Mutational study of a minibinder against SecB

The target was the bacterial protein-export chaperone SecB.

Target sequence: MKFKEFALLKLNFDLNDDFKVEDTDTNIEMTPEITMSHQFIEEKKQLVVVLGLRQLTGNIPYRFEIKAGSLFQFANIPEENILKQLATINCPAIIFPYVRETIADLTRRAGFPPLHLDPINFIQLAKEREIQQKKKVGESEKIAE

Starting binder sequence: SNRIARDMRRKLMELRAAGELTAEVAEEAIEEYDEEVEEEEGELSEEEKEEFESLFTRMTFMLIIIREEEAEAAAAQ

The two are predicted to dock like this:
């Protein structure tokens, strides 16, 4: 697997007009929402991965939404389970440090202390999302009964 | 250039047929390429292949983002 390309696909950063400086404690809650999507193109043996991080709520001085994409080239088509693991765990983990640095740079350039996002456990995240997907399917089957 | 547009248009039509694009997004993306480009002959040069690959990668990124936004809109209803 070769890392062929990286691109920032969406980059939104705005000051938060509703920021309340008078809130007690200077704690800023940072729980960015994470999105992950991928597409495997068999003809080209290429995996395209898009990782998104966004903080659109909370009492913080700014809002941001970042989406980054990468292209991964394979010599041989991976086995399906391996491909799913690469697409939902390994490849997002390769992309994430670039998103972390982009956010730190944006916040610093906007005149704030740089925001350094915490590490993400993509193994746990992928597992949690698989469980939630199974619950939605099970709920749909019960309702249709 | 015209050969590149021809091949991009063909690939977009393939993706639409495979269900990889929504009908609205597919039609808008395909309309950016004139039907006349289908009359272009010849294979891409090596330089043209490289340009095509770059454009196709950018298109794929955009289609993934659109698909994400559509899924979010559907979940919010």

Nothing was measured in a laboratory: all structures were computed, and each mutation's effect was judged from the predicted interface.

Round 1 tested F61Y in helix 3 of the starting design, the initial incumbent. Binder F61 rested against target L9, V48, G69 and S70. The mutation produced a large predicted loss. The variant could not be placed reliably on SecB, so its contacts were unknown. Tyrosine adds only a hydroxyl, which suggested that a polar group at the ring's tip was poorly suited to this largely nonpolar patch.

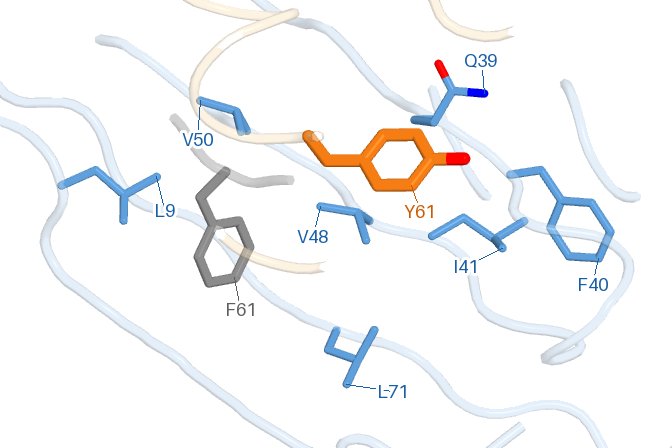
Binder F61Y near target L9, V48 and V50, with the old side chain in gray, the new one in orange and target residues in blue. Each close-up shows one of several predicted models, with close polar atoms joined by dashes; the discussion ignores those that don't recur across predictions.

Round 2 introduced R67K/E72H. Binder R67 hydrogen-bonded to target Q39 and the backbone of target H38, while binder E72 formed a salt bridge with target R54 and lay near the like-charged target E33. A large predicted loss followed, and no dependable binding geometry emerged. Lysine has less reach and fewer hydrogen-bonding options than arginine, and histidine lacks the negative charge, so either mutation could have been responsible.

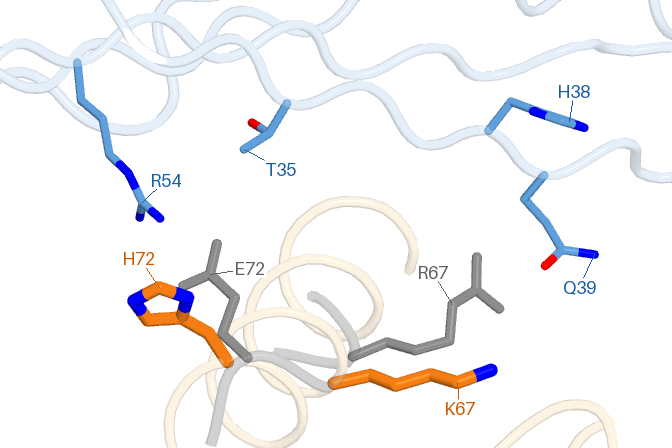
Binder R67K/E72H with target T35, H38, Q39 and R54.

In round 3, S54R replaced a helix 3 serine that had no stable contact with SecB. The prediction was essentially unchanged, and the incumbent was kept. The arginine found no lasting partner either, consistent with a position outside the interface.

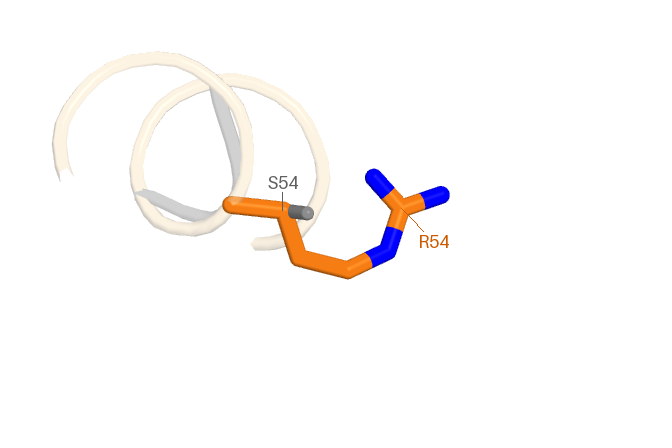
Binder S54R, with no target residue near enough to draw.

Round 4 combined T57R/I64D. Binder T57 only grazed target E5 and L71, whereas binder I64 sat against target Q39, V48 and V50. The result was a large predicted loss, with the binder's position left uncertain. Burying a carboxylate against valines is usually costly and was a likely cause, although the bulky arginine may have contributed.

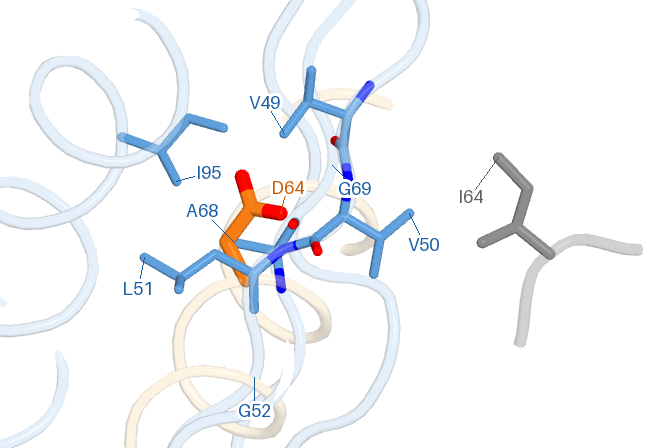
Binder I64D with target residues including V49, V50 and G69.

R58W/E68K was examined in round 5. Binder R58 made glancing contact with target E5 and A7. Binder E68 lay against target S37, hydrogen-bonded to it and formed a salt bridge with target K67. This pair gave a large predicted loss and no trustworthy complex. The charge reversal probably set lysine against lysine, but its effect could not be separated from that of the tryptophan.

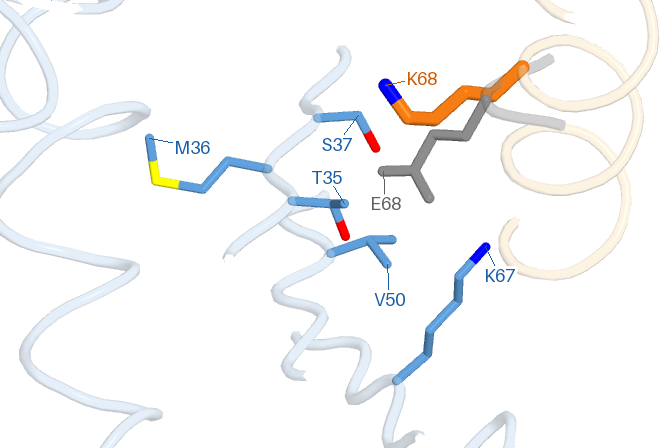
Binder E68K with target T35, M36, S37, V50 and K67.

Round 6 applied F61L/R67A, changing the ring that covered target L9 and V48 and the arginine that bonded to target H38 and Q39. The predicted loss was large, and new contacts could not be assigned. Leucine is hydrophobic but lacks a broad, flat face, and alanine's side chain cannot hydrogen-bond, so both packing and polar anchoring may have suffered.

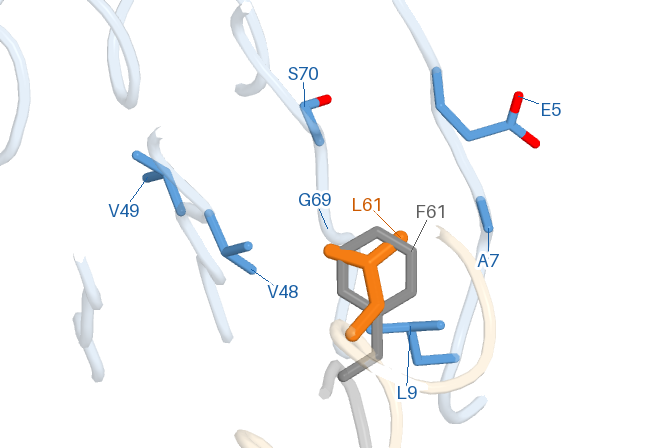
Binder F61L amid target A7, L9, V48, G69 and S70.

In round 7, I64T/E68Q altered the isoleucine over target V48 and V50 and the glutamate paired with target S37 and K67. Relative to the incumbent, the variant showed a large predicted loss. Its placement was unresolved. Both mutations roughly preserved shape, which suggested that hydrophobicity at binder position 64, charge at position 68, or both were important.

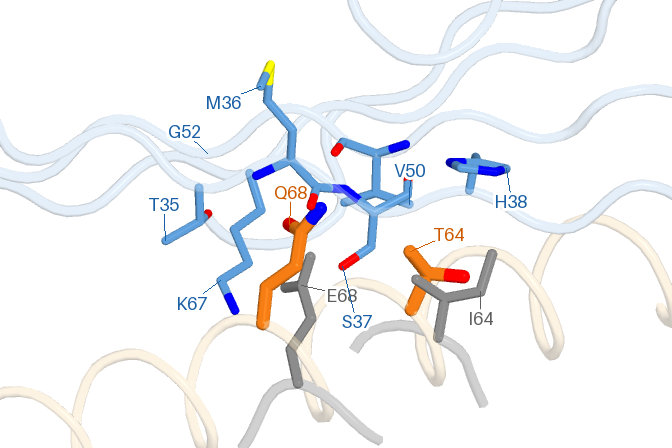
Binder I64T/E68Q near target S37, H38, V50 and K67.

Round 8 tested E53Y/I65D. Binder E53 formed a salt bridge with target K44, and binder I65 leaned on target L9 and K67. Together the mutations caused a large predicted loss, leaving no credible arrangement to inspect. Aspartate might seem a match for the nearby lysine, but it is a poor substitute for a hydrocarbon side chain beside leucine. Removal of the E53 charge was another possible cause.

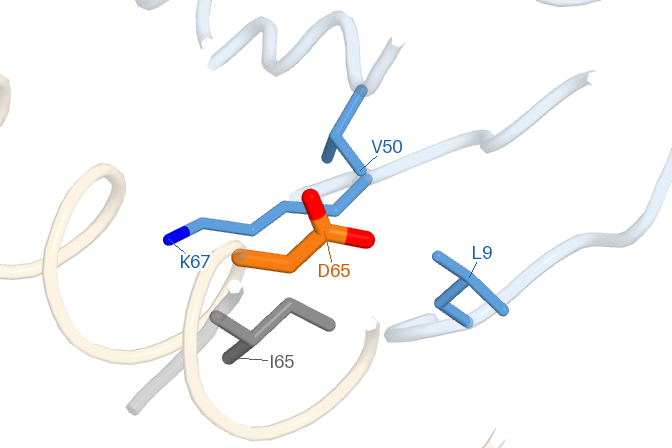
Binder I65D beside target L9, V50 and K67.

Round 9 introduced F61T/R67S, again replacing the ring on target L9 and V48 and the hydrogen-bond donor to target H38 and Q39. It ended in a large predicted loss, without a well-defined complex. Small polar residues probably could neither cover the nonpolar patch nor span the distance to target Q39, though their separate costs were unknown.

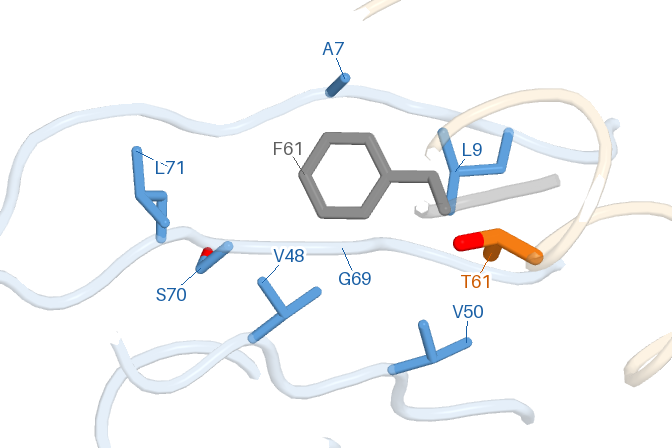
Binder F61T with target L9, V48, G69, S70 and neighboring residues.

Round 10 moved to helix 1 with K11R, at a lysine that formed a salt bridge with target E43. The mutation registered as a predicted loss. Arginine retained the positive charge, and the variant could not be positioned with certainty, so the contacts did not explain the result.

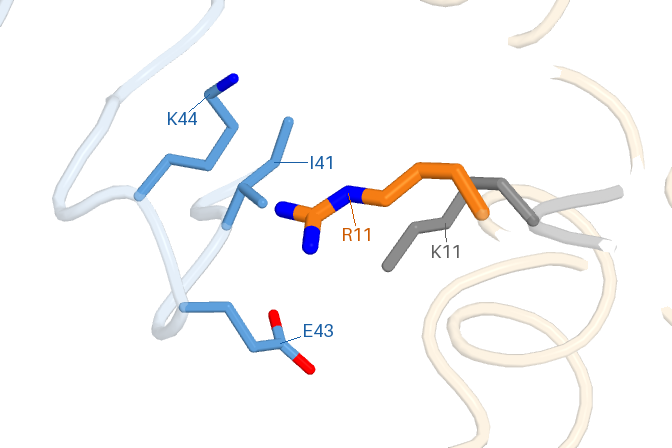
Binder K11R with target I41, E43 and K44.

In round 11, E69Q neutralized a helix 3 glutamate that paired with target K10. This single mutation brought a large predicted loss, and the modelled complex was unreliable. The starting interface may have been marginal enough to depend on that charge, although this did not establish that every design would need it.

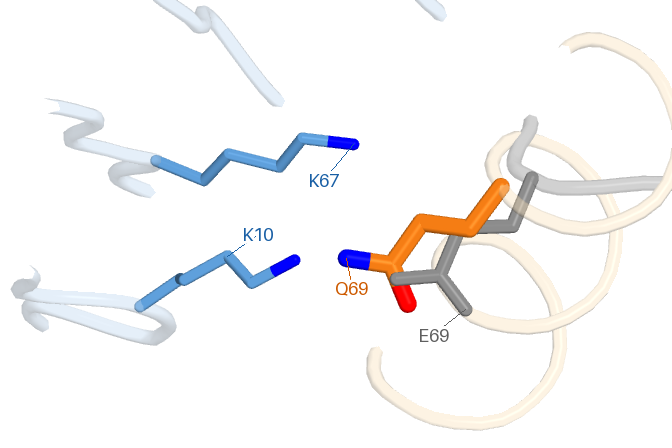
Binder E69Q beside target K10 and K67.

Round 12 combined F56V/I65Q. Binder F56 lay against target I41 and K44, and binder I65 against target L9 and K67. The outcome was a predicted loss, so the starting design remained the incumbent. No firm contacts could be read from the variant. Both mutations reduced nonpolar surface, one by shrinking a side chain and the other by adding an amide, which plausibly weakened packing.

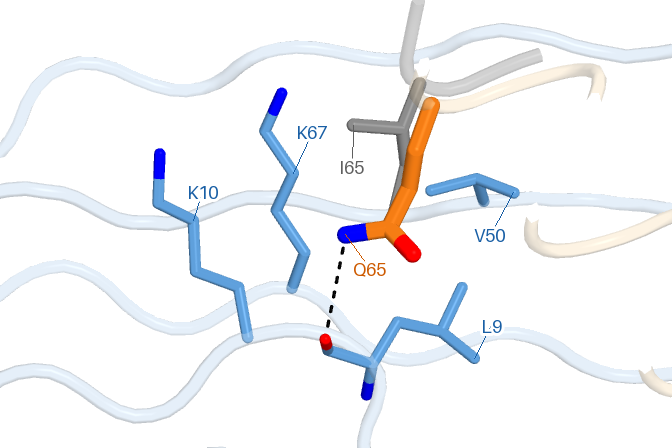
Binder I65Q with target L9, K10, V50 and K67.

Round 13 tested E38K, a charge reversal in helix 2 at a residue with no persistent target contact. It yielded a predicted gain and became the incumbent. Binder K38 had no persistent contact in this model either, but the surrounding charge pairs changed. Binder D34 gained a salt bridge with target K44 and approached the like-charged target E43. The bridges from binder K11 to target E43 and from binder E69 to target K10 disappeared, as did the unfavorable proximity of binder E14 to target E43. A less negative helix 2 may have settled more easily near that target glutamate. The E69 bridge was evidently dispensable in this background.

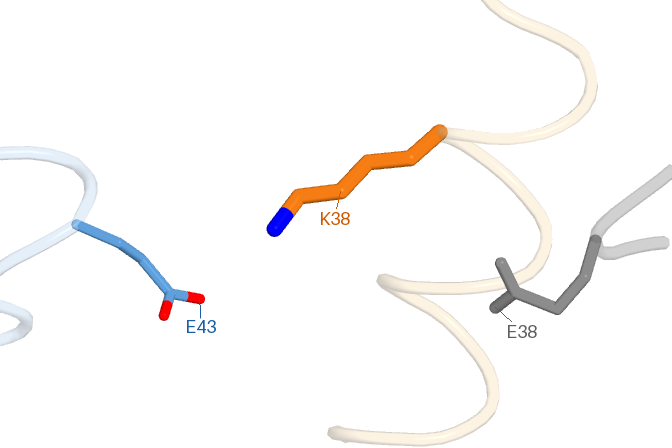
Binder E38K shown with target E43.

Round 14 added E53S/T60V to the E38K design. Binder E53 had paired with target K44, and binder T60 had contacted target V48. A further predicted gain resulted, and both mutations were carried forward. Binder S53 merely brushed target Q46, while binder V60 engaged target I41 as well as V48. Binder T57 also settled onto target E5, and binder F61 onto target A7. Exchanging threonine's hydroxyl for a methyl group probably suited the hydrophobic surface and seated the helix more closely, although neither mutation was tested alone.

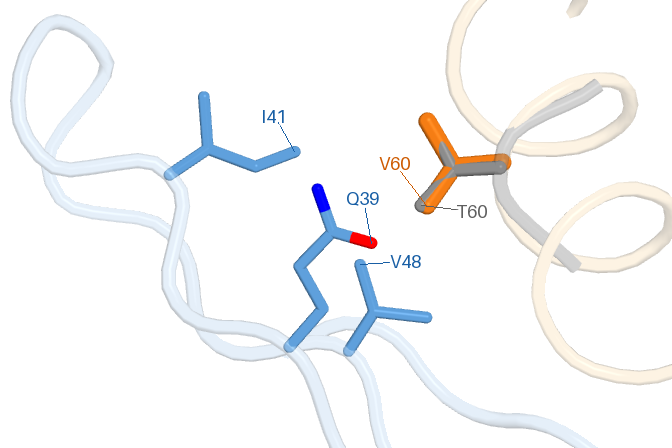
Binder T60V with target Q39, I41 and V48.

In round 15, R9K exchanged one basic residue for another at a helix 1 site lacking any regular contact with SecB. Neither a gain nor a loss was predicted, and the mutation was not retained. The lysine likewise stayed unengaged, which probably accounted for the neutral result.

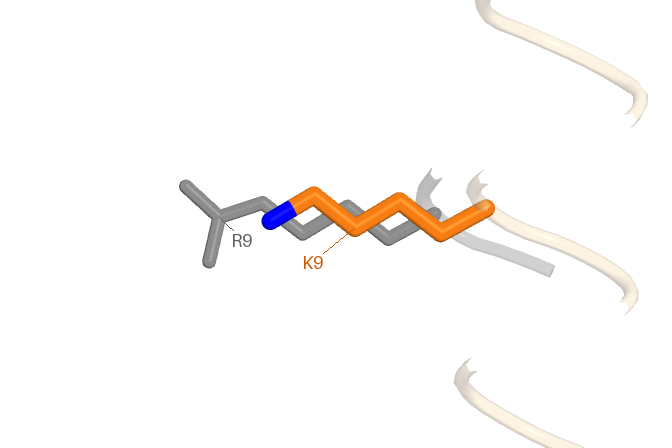
Binder R9K, with no target residue within drawing range.

Round 16 introduced R67L/E68Q. In the incumbent, binder R67 hydrogen-bonded to target Q39, and binder E68 held both target S37 and the salt bridge to target K67. The variant suffered a large predicted loss. Binder L67 scarcely reached target Q39, and binder Q68 kept its contacts with target S37 but made only a hydrogen bond to target K67. Binder V60 and I64 gained packing against target Q39, and I64 also against target H38, while binder F61 lost target A7. The added packing apparently could not make up for the weakened polar contacts, though the cost could not be assigned to one mutation.

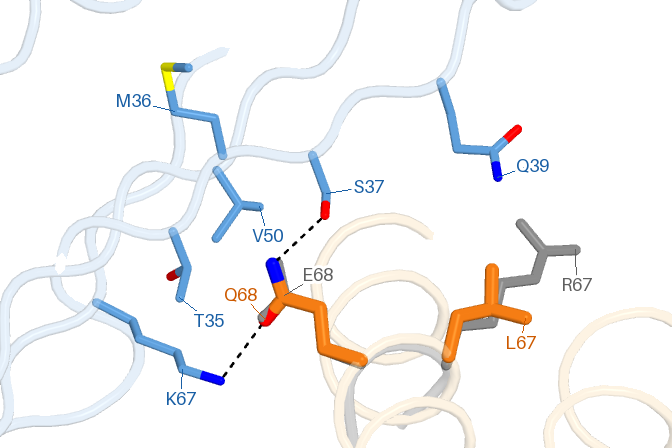
Binder R67L/E68Q near target S37, Q39 and K67.

Round 17 tested V60Q/F61W. Binder V60 contacted target I41 and V48, and binder F61 covered target A7, L9, V48, G69 and S70. The pair delivered a predicted gain and joined E38K/E53S in a new incumbent. Binder Q60 kept the valine's partners, presumably through its methylene groups. Binder W61 retained the phenylalanine's contacts, extended to target E5 and F6, and hydrogen-bonded to the backbone of target S70. Binder I64 also picked up target H38. The indole offered a wider aromatic face and a ring NH positioned differently from tyrosine's hydroxyl, which could explain the contrast with round 1. A contribution from Q60 could not be excluded.

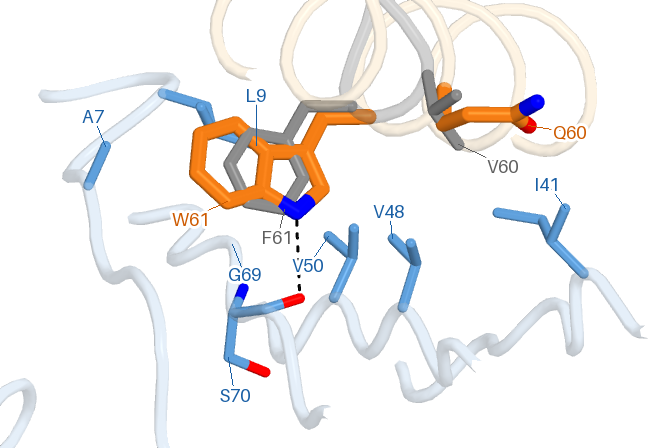
Binder V60Q/F61W with target A7, L9, I41, V48, V50, G69 and S70.

Round 18 combined K11R/R67Q. Binder K11 no longer had a stable target contact, whereas binder R67 still hydrogen-bonded to target Q39. A large predicted loss left the incumbent in place, and the variant had no reliable orientation on SecB. Glutamine may have been too short, or lacked the charge, to stand in for arginine. However, K11R alone had been unfavorable in the starting design and may have shared responsibility.

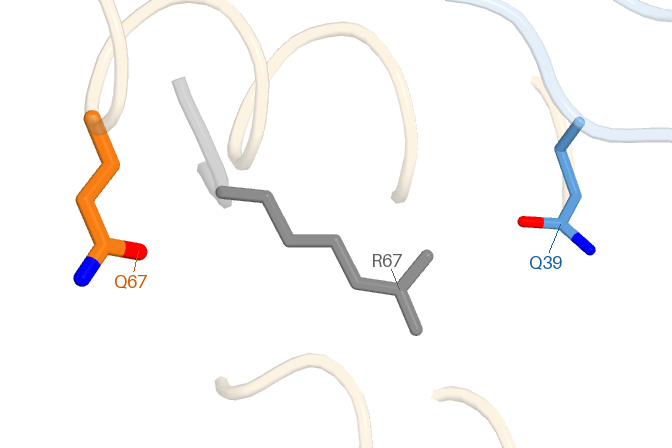
Binder R67Q beside target Q39.

The best design overall came from round 17 and carried E38K/E53S/T60Q/F61W. It represented a large predicted gain over the start and had a confidently modelled interface, in which binder K38 formed a salt bridge with target E43.

Final binder sequence: SNRIARDMRRKLMELRAAGELTAEVAEEAIEEYDEEVKEEEGELSEEEKEEFSSLFTRMQWMLIIIREEEAEAAAAQ

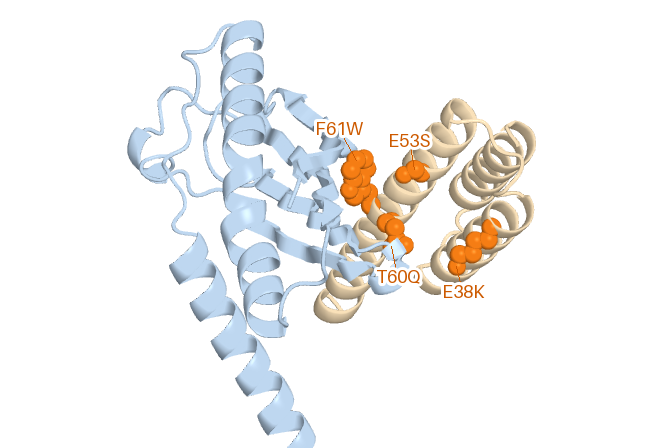
The whole final complex, with SecB in pale blue, the binder in pale orange and side chains that differ from the start as orange spheres.

Taken together, the predictions favored a binder that laid the nonpolar face of helix 3 across the strands of SecB. At its center, binder position 61 was best served by a broad aromatic side chain, with tryptophan covering target A7, L9 and V48 and bonding to the target S70 backbone. Hydrophobic binder residues F56, I64 and I65 extended that surface over target I41, V50 and L9, respectively, and binder T57 met target E5 and L71. Binder position 60 accommodated valine or glutamine, both of which reached target I41 and V48.

Around this core, the predictions favored long, complementary polar side chains: binder R67 for target Q39, binder E68 for target S37 and K67, and binder E72 for target R54. On helix 2, binder D34 and K38 matched target K44 and E43. Every variant that replaced binder R67 or E68 showed a large predicted loss, although each also carried a second mutation. The predictions argued against tyrosine at binder position 61 and, in the starting design, against K11R and E69Q. On the less direct evidence of paired mutations, they also disfavored smaller side chains at binder positions 56 and 61, polar or acidic residues at 64 and 65, and removal of the negative charge at 68 or 72.